A glycine, the one residue with no side chain, sits among the phenylalanines, valine and methionine of a helix on our target, a YbjN domain-containing protein from Exiguobacterium. Facing it is an 81-residue minibinder.

Target sequence: MDQDRNSKDTNDNKVTPINQNSQPETNENGVTAVQQQYLEEFQAFLVEKGIPMEARENETHVFFMTQEKTPSGAEPMMMIVFSKTATDVELFARTITHVPDGVEDLPILNAINDFNQEFKYFRVVLDSDRDVTIASTIDLDHGFNPAAIFGHSVMMFQASDEVFAYLTKLYDQVQ

Starting binder: MAREYESFAEAVEYILERLRELIEEYDEDGGDDSDELFDAFLDLFDEGPAAGFAKFFESLIDADDDDDDIRDIFYELMDDL

Modelled complex:
Amino acid sequence: MDQDRNSKDTNDNKVTPINQNSQPETNENGVTAVQQQYLEEFQAFLVEKGIPMEARENETHVFFMTQEKTPSGAEPMMMIVFSKTATDVELFARTITHVPDGVEDLPILNAINDFNQEFKYFRVVLDSDRDVTIASTIDLDHGFNPAAIFGHSVMMFQASDEVFAYLTKLYDQVQ
Amino acid sequence: MAREYESFAEAVEYILERLRELIEEYDEDGGDDSDELFDAFLDLFDEGPAAGFAKFFESLIDADDDDDDIRDIFYELMDDL
């Protein structure tokens, strides 16, 4: 059986990687070299341009985040989220609005469908908690342009304002 | 030299204003079919800066577009940012 034995041996092993399963090469924070380079480029872009976003991380992702009010009153959490290992970045404008419990879903979903016909590069989603979010995922296998990623989030911030303004008017009509 | 914005929203406001200015500059200098495209961008900016930016950036993302002037404008915008 396995016994690992114990103690302390540092590496603990665990037999040598039996799976030999070539775990993805990552640094001590769990980040692949490619994603680490992109993270550093994005952070440097924000610093060079003086754009404030808060960075946080968990075991699997690094997040650049800010919450700001749009002219119509939405306060989306803007997020630019790098996987530590997959070569992608996810963009969000989270929780643009919460659909009140008394509002019927169908008119809201029809409005969301109309927005998704208008918006080519990101999607509007009503989640199971009745929060509305705009989301996009961008594949980085062929390169990374931090300014383009930032510009994409600017589009989503502006779209949040439009979605909020429309949906909140609709709440009064269909309650 | 480098700008410092108090907030993400402030950076967005600057981008929207500066992008319109750059499109106007390229439209005044351009001499081919891009003039009609840039006039369409400016018409959308007149309706609202969000609409103008969205249309411009969608053109930037689409790899099959007329991309020389659009990319040049975007790179100049990011240099100004």

Every structure and binding verdict here is computed rather than measured. Each trial mutates the parent, meaning the best design so far, and is judged against it.

Q: Binder F8, in helix 1, lies against target M53, T66, E68, F150 and F157, with a backbone hydrogen bond to E68. What happens to predicted affinity with F8Q?

A: It falls sharply, and the binder can no longer be placed reliably. A polar amide is probably a poor substitute for a ring among these largely nonpolar neighbours.

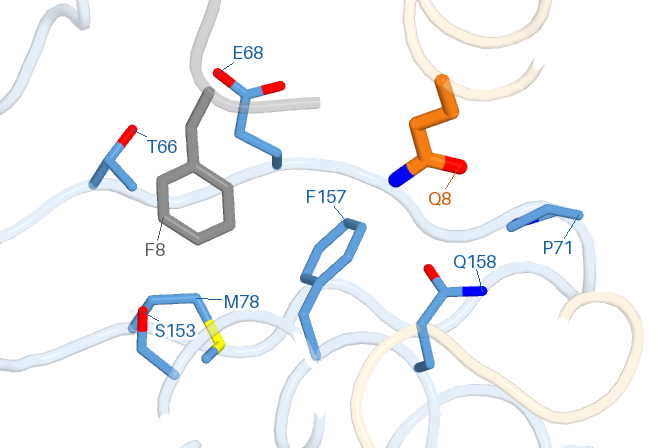
F8Q overlaid on the parent's pose, with the old side chain gray, the new one orange, and target residues including T66, E68 and F157 blue. Each close-up shows one of several predicted models, with close polar atoms joined by dashes; a bond that most other predictions lack is treated as absent in the text.

Q: In the binder's opening loop, E4 grazes target G50, and S7 grazes target P52 and E68. Would you keep E4W+S7Q or drop it?

A: Drop it; predicted binding suffers badly. No trustworthy pose emerges. The loop may not accommodate the extra bulk, but we cannot single out either mutation.

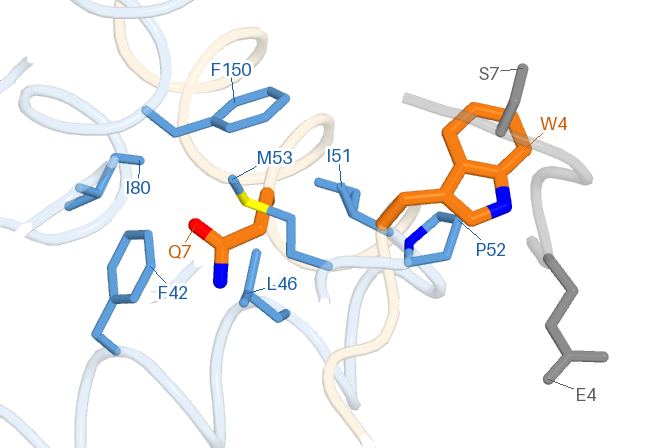
E4W+S7Q overlaid on the parent's pose, near target I51, P52 and M53.

Q: Binder I61, in helix 3, rests on target Y121. Is I61L beneficial, detrimental or neutral?

A: Beneficial, by a large predicted margin, and it becomes the parent. L61 still meets Y121, while binder M78 leaves target F45. Leucine may fit the ring or the helix better, though the contacts alone don't explain the gain.

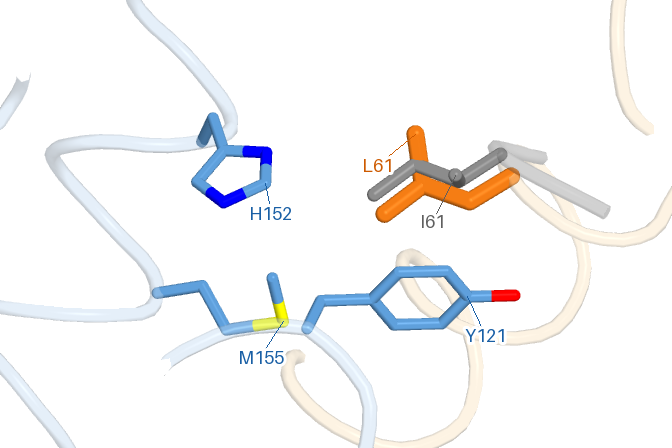
I61L with target Y121, H152 and M155.

Q: Binder Y5 lies on target I51 and hydrogen-bonds to G50, backbone to backbone; binder E58, in helix 3, touches target Y121. Would you expect Y5I+E58V to help engagement?

A: No, it is predicted to hinder it severely. The pose shifts: I5 only skims the target's K49–I51 stretch, V58 meets target A148, and helix 1 rearranges its contacts. Losing the loop's anchor may matter, though either mutation could be responsible.

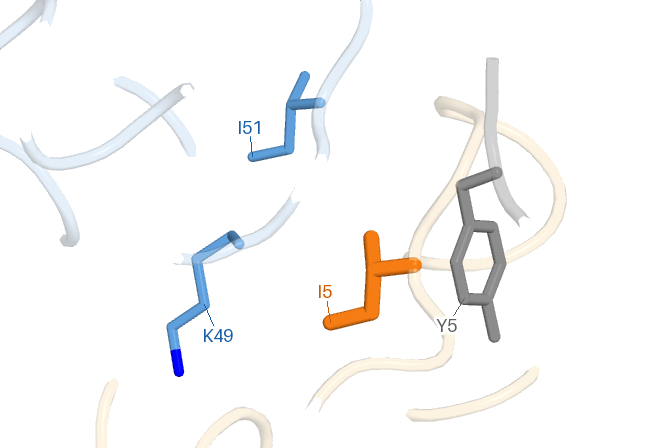
Y5I near target K49 and I51, with the parent overlaid on the new pose.

Q: Binder M78, in helix 4, touches target A147 and makes a backbone hydrogen bond to target K49. Is M78D worth synthesizing?

A: No, it is predicted to bind far worse. D78 keeps those contacts and adds a salt bridge to K49, but binder D62 loses its hydrogen bond to target Y121, and binder L81 leaves target F150. The bridge probably cannot repay stripping water from a carboxylate.

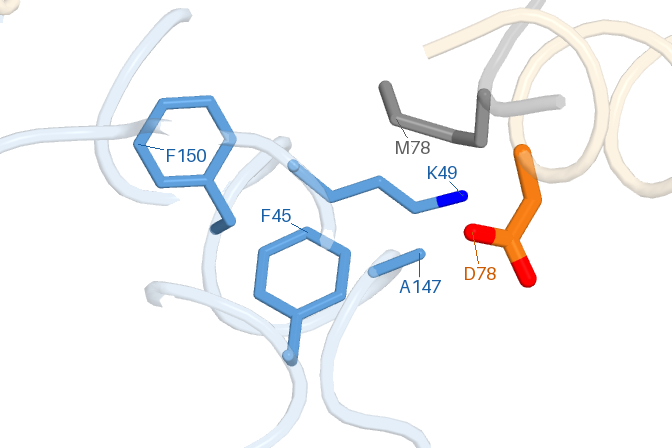
M78D with target F45, K49, A147 and F150.

Q: Binder E4 only brushes target G50. What does E4H do to predicted affinity?

A: It falls steeply. H4 brushes G50 too, and binder A9 loses target F157. These small changes hardly explain the drop. Both variants at position 4 remove a negative charge, so perhaps that charge matters.

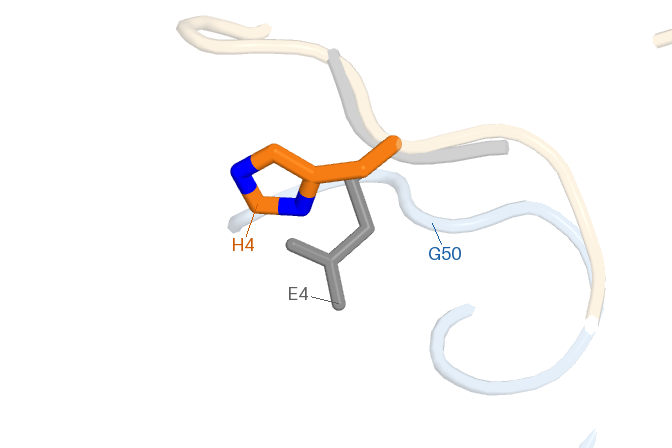
E4H beside target G50.

Q: Binder D27, in helix 1, makes no lasting contact with the target. Would you keep D27Y or drop it?

A: Keep it; predicted binding improves, and this is our new parent. Y27 makes no lasting contact either, so the interface offers no explanation. An effect on the binder's own fold is possible.

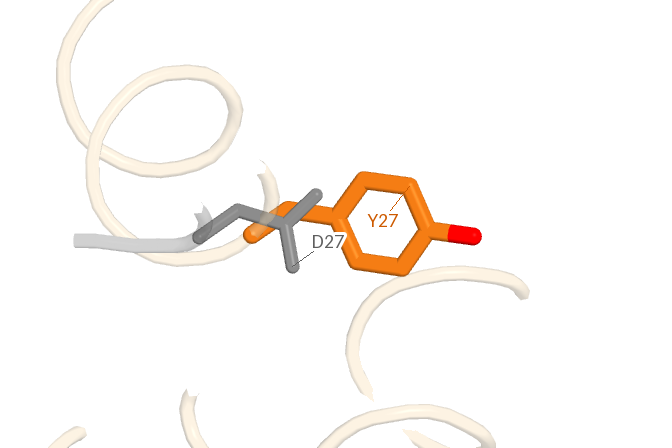
D27Y, with no target residue near enough to draw.

Q: Binder L16, in helix 1, leans on target Q158, while binder A51, in helix 3, has no regular target partner. Which label fits L16N+A51K: beneficial, detrimental or neutral?

A: Beneficial in the prediction, and both mutations join the parent. N16 hydrogen-bonds to Q158 and K51 forms a salt bridge with target E162, although binder F8 and I15 leave target M78 and F150, respectively. Matching polar partners plausibly helps, but the credit cannot be divided.

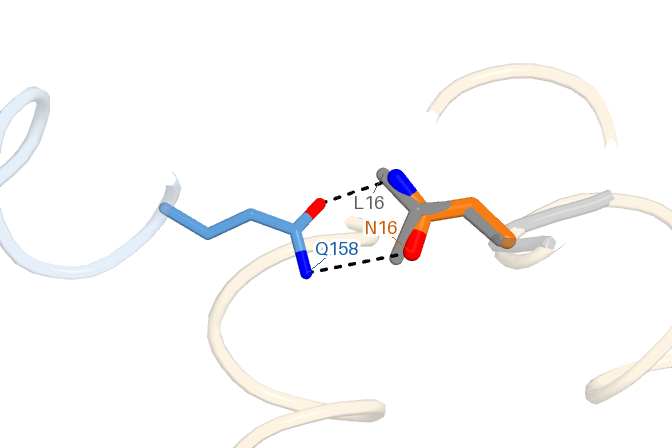
L16N beside target Q158.

Q: Binder F74, in helix 4, covers target A147 and A148, and the binder's terminal L81 touches target K49 and F150. Should F74M+L81V help engagement?

A: No, it is predicted to hinder it greatly. M74 just grazes A147, V81 skims target K49 and I51, and binder Y75 loses its hydrogen bond to target N145. Packing gained by binder I15 and A54 apparently cannot offset a loosened C-terminal end.

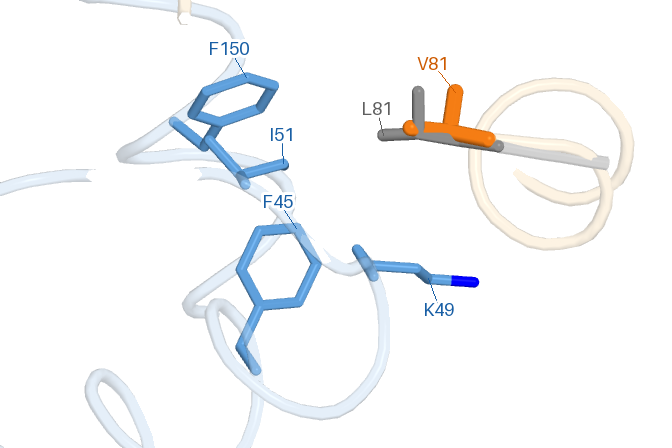
L81V with target F45, K49, I51 and F150.

Q: Binder F57, in helix 3, lies over our glycine, target G151, and its neighbours A148, H152 and M155. Is F57H worth making?

A: No, it is expected to bind worse. H57 gains a hydrogen bond to the H152 backbone and keeps the other contacts except A148. This patch probably prefers the larger, less polar ring.

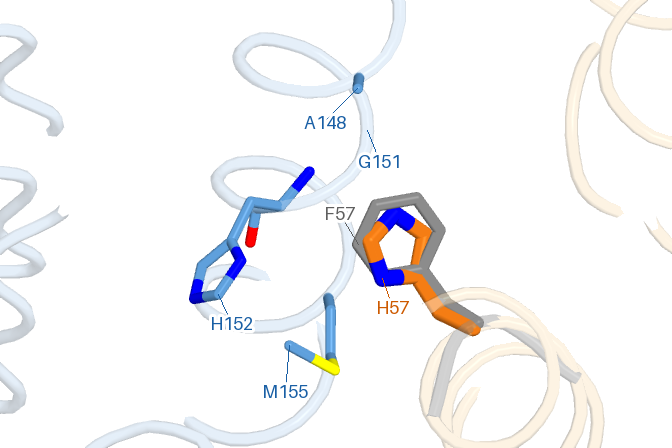
F57H with target A148, G151, H152 and M155.

Q: Binder E6, in the opening loop, lightly touches target P52, as binder A54, in helix 3, does target M155. How does predicted affinity respond to E6M+A54T?

A: It falls a long way. The binder shifts, M6 takes over Y5's backbone bond to target G50, and T54 has no stable target contact. Binder Y5 also leaves target I51, and binder A9 stops packing against target E68. Either mutation might drive this displacement.

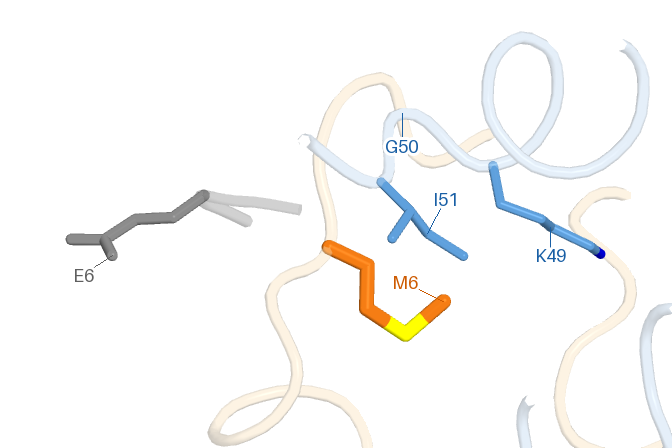
E6M near target K49, G50 and I51, with the parent overlaid on the new pose.

Q: Binder A9, in helix 1, sits against target E68. Keep A9S or drop it?

A: Either way; predicted binding hardly shifts, and the parent stays. S9 hydrogen-bonds to E68 and touches target F157, while binder F8 regains target M53. The new bonds may merely replace bonds to water.

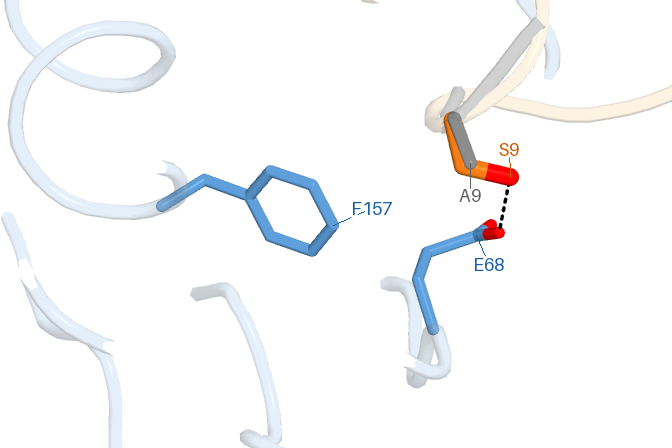
A9S with target E68 and F157.

Q: Return to binder A54 and its faint contact with target M155. Is A54T alone beneficial, detrimental or neutral?

A: Strongly detrimental in the prediction, with no dependable pose, so the damage does not require E6M. Threonine's branched side chain may crowd the interface or strain helix 3.

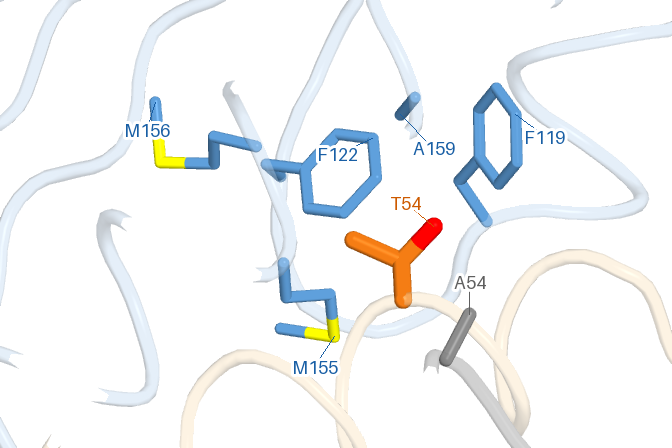
A54T overlaid on the parent's pose, near target M155, M156 and A159.

Q: Binder F74 spans target A147 and A148. Would F74M alone help engagement?

A: No, predicted engagement is far poorer even with binder L81 intact. M74 scarcely reaches A147, and binder Y75 again loses target N145. Gains elsewhere, including a salt bridge from binder K51 to target E118, don't compensate. A broad ring probably covers these alanines better than a flexible chain.

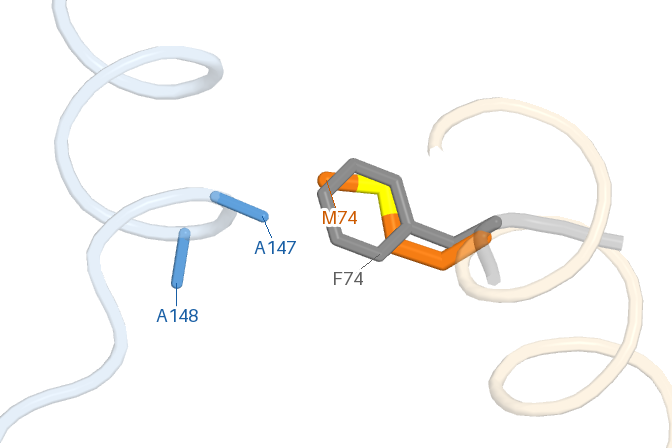
F74M with target A147 and A148.

Q: In binder helix 1, A9 touches target E68, and V12 nestles against target V154, F157 and Q158. Is A9S+V12I worth synthesizing?

A: No, it is predicted to bind worse. S9 hydrogen-bonds to E68 and I12 keeps valine's partners, but binder F8 loses V154. Since A9S alone is neutral, suspicion falls on V12I or on the combination.

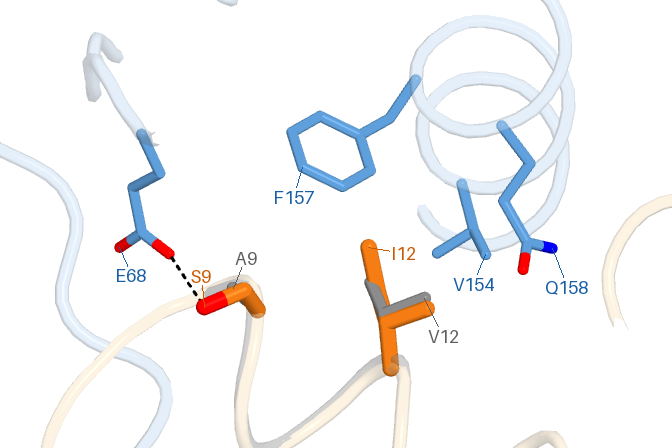
A9S+V12I with target E68, V154, F157 and Q158.

Q: Take binder V12 by itself, against target V154, F157 and Q158. What happens to predicted affinity with V12I?

A: It falls. I12 retains those partners and binder I15 regains target F150, but binder F8 trades target V154 for M53. The extra carbon probably nudges a snug arrangement out of place.

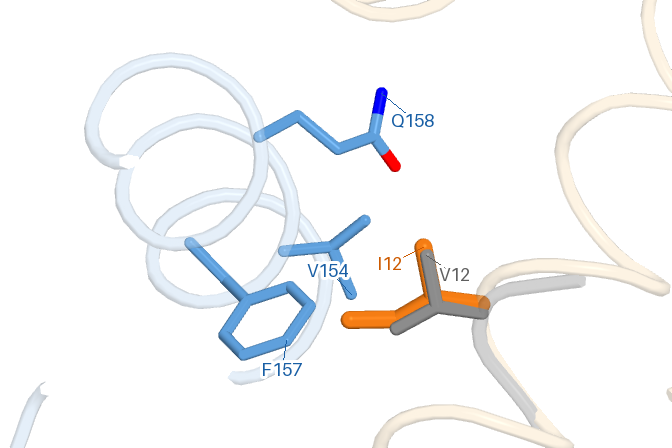
V12I with target V154, F157 and Q158.

Q: Binder Y14, in helix 1, has no persistent target contact. Would you keep Y14F or drop it?

A: Either way; predicted binding is about the same, and we retain the parent. F14 also stays clear of the target, suggesting the hydroxyl contributes little.

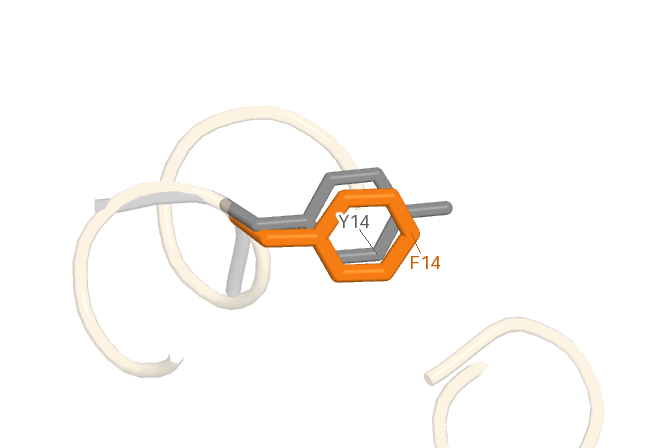
Y14F, with no target residue close enough to show.

Q: Binder K51 forms a salt bridge with target E162. Is K51E beneficial, detrimental or neutral?

A: Detrimental, with a large predicted loss and no convincing pose. Reversing the charge probably turns attraction to E162 into repulsion.

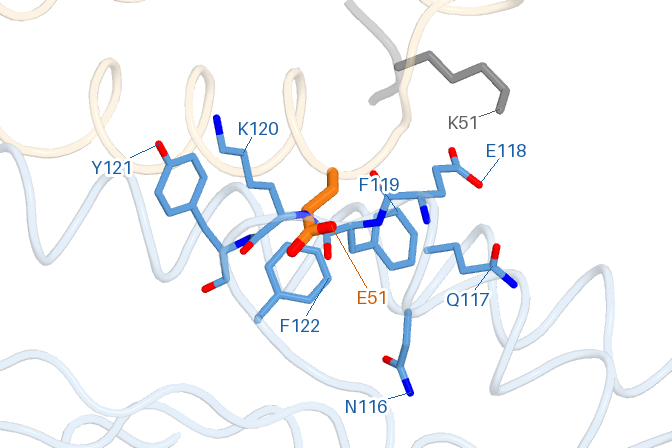
K51E overlaid on the parent's pose, near target E118, K120 and Y121.

The best design carries I61L+D27Y+L16N+A51K. It is predicted to bind far better than the start, and its interface is modelled with confidence.

Final binder: MAREYESFAEAVEYINERLRELIEEYYEDGGDDSDELFDAFLDLFDEGPAKGFAKFFESLLDADDDDDDIRDIFYELMDDL

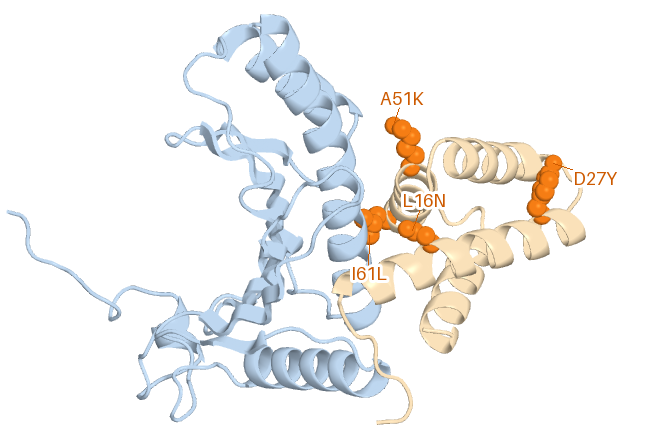
The final complex, with the target pale blue, the binder pale orange, and side chains that differ from the start as orange spheres.

So what does this target want? The predictions favor a close nonpolar fit along its helix from A147 to Q158. That means phenylalanine at binder position 8 against target F150 and F157, at 57 over target G151, and at 74 on target A147 and A148. Nearby, they prefer compact side chains, with valine at binder position 12 and alanine at 54. Toward the edges, they favor binder L61 against target Y121 and methionine over aspartate at binder position 78.

Polar groups fare best at the rim, where binder N16 and K51, introduced together, meet target Q158 and E162. Binder Y27 is favored too, for no visible reason. The predictions argue against disturbing binder E4 or the loop that holds Y5 to target G50, placing an acid opposite target E162, or giving up nonpolar packing for a new hydrogen bond or salt bridge.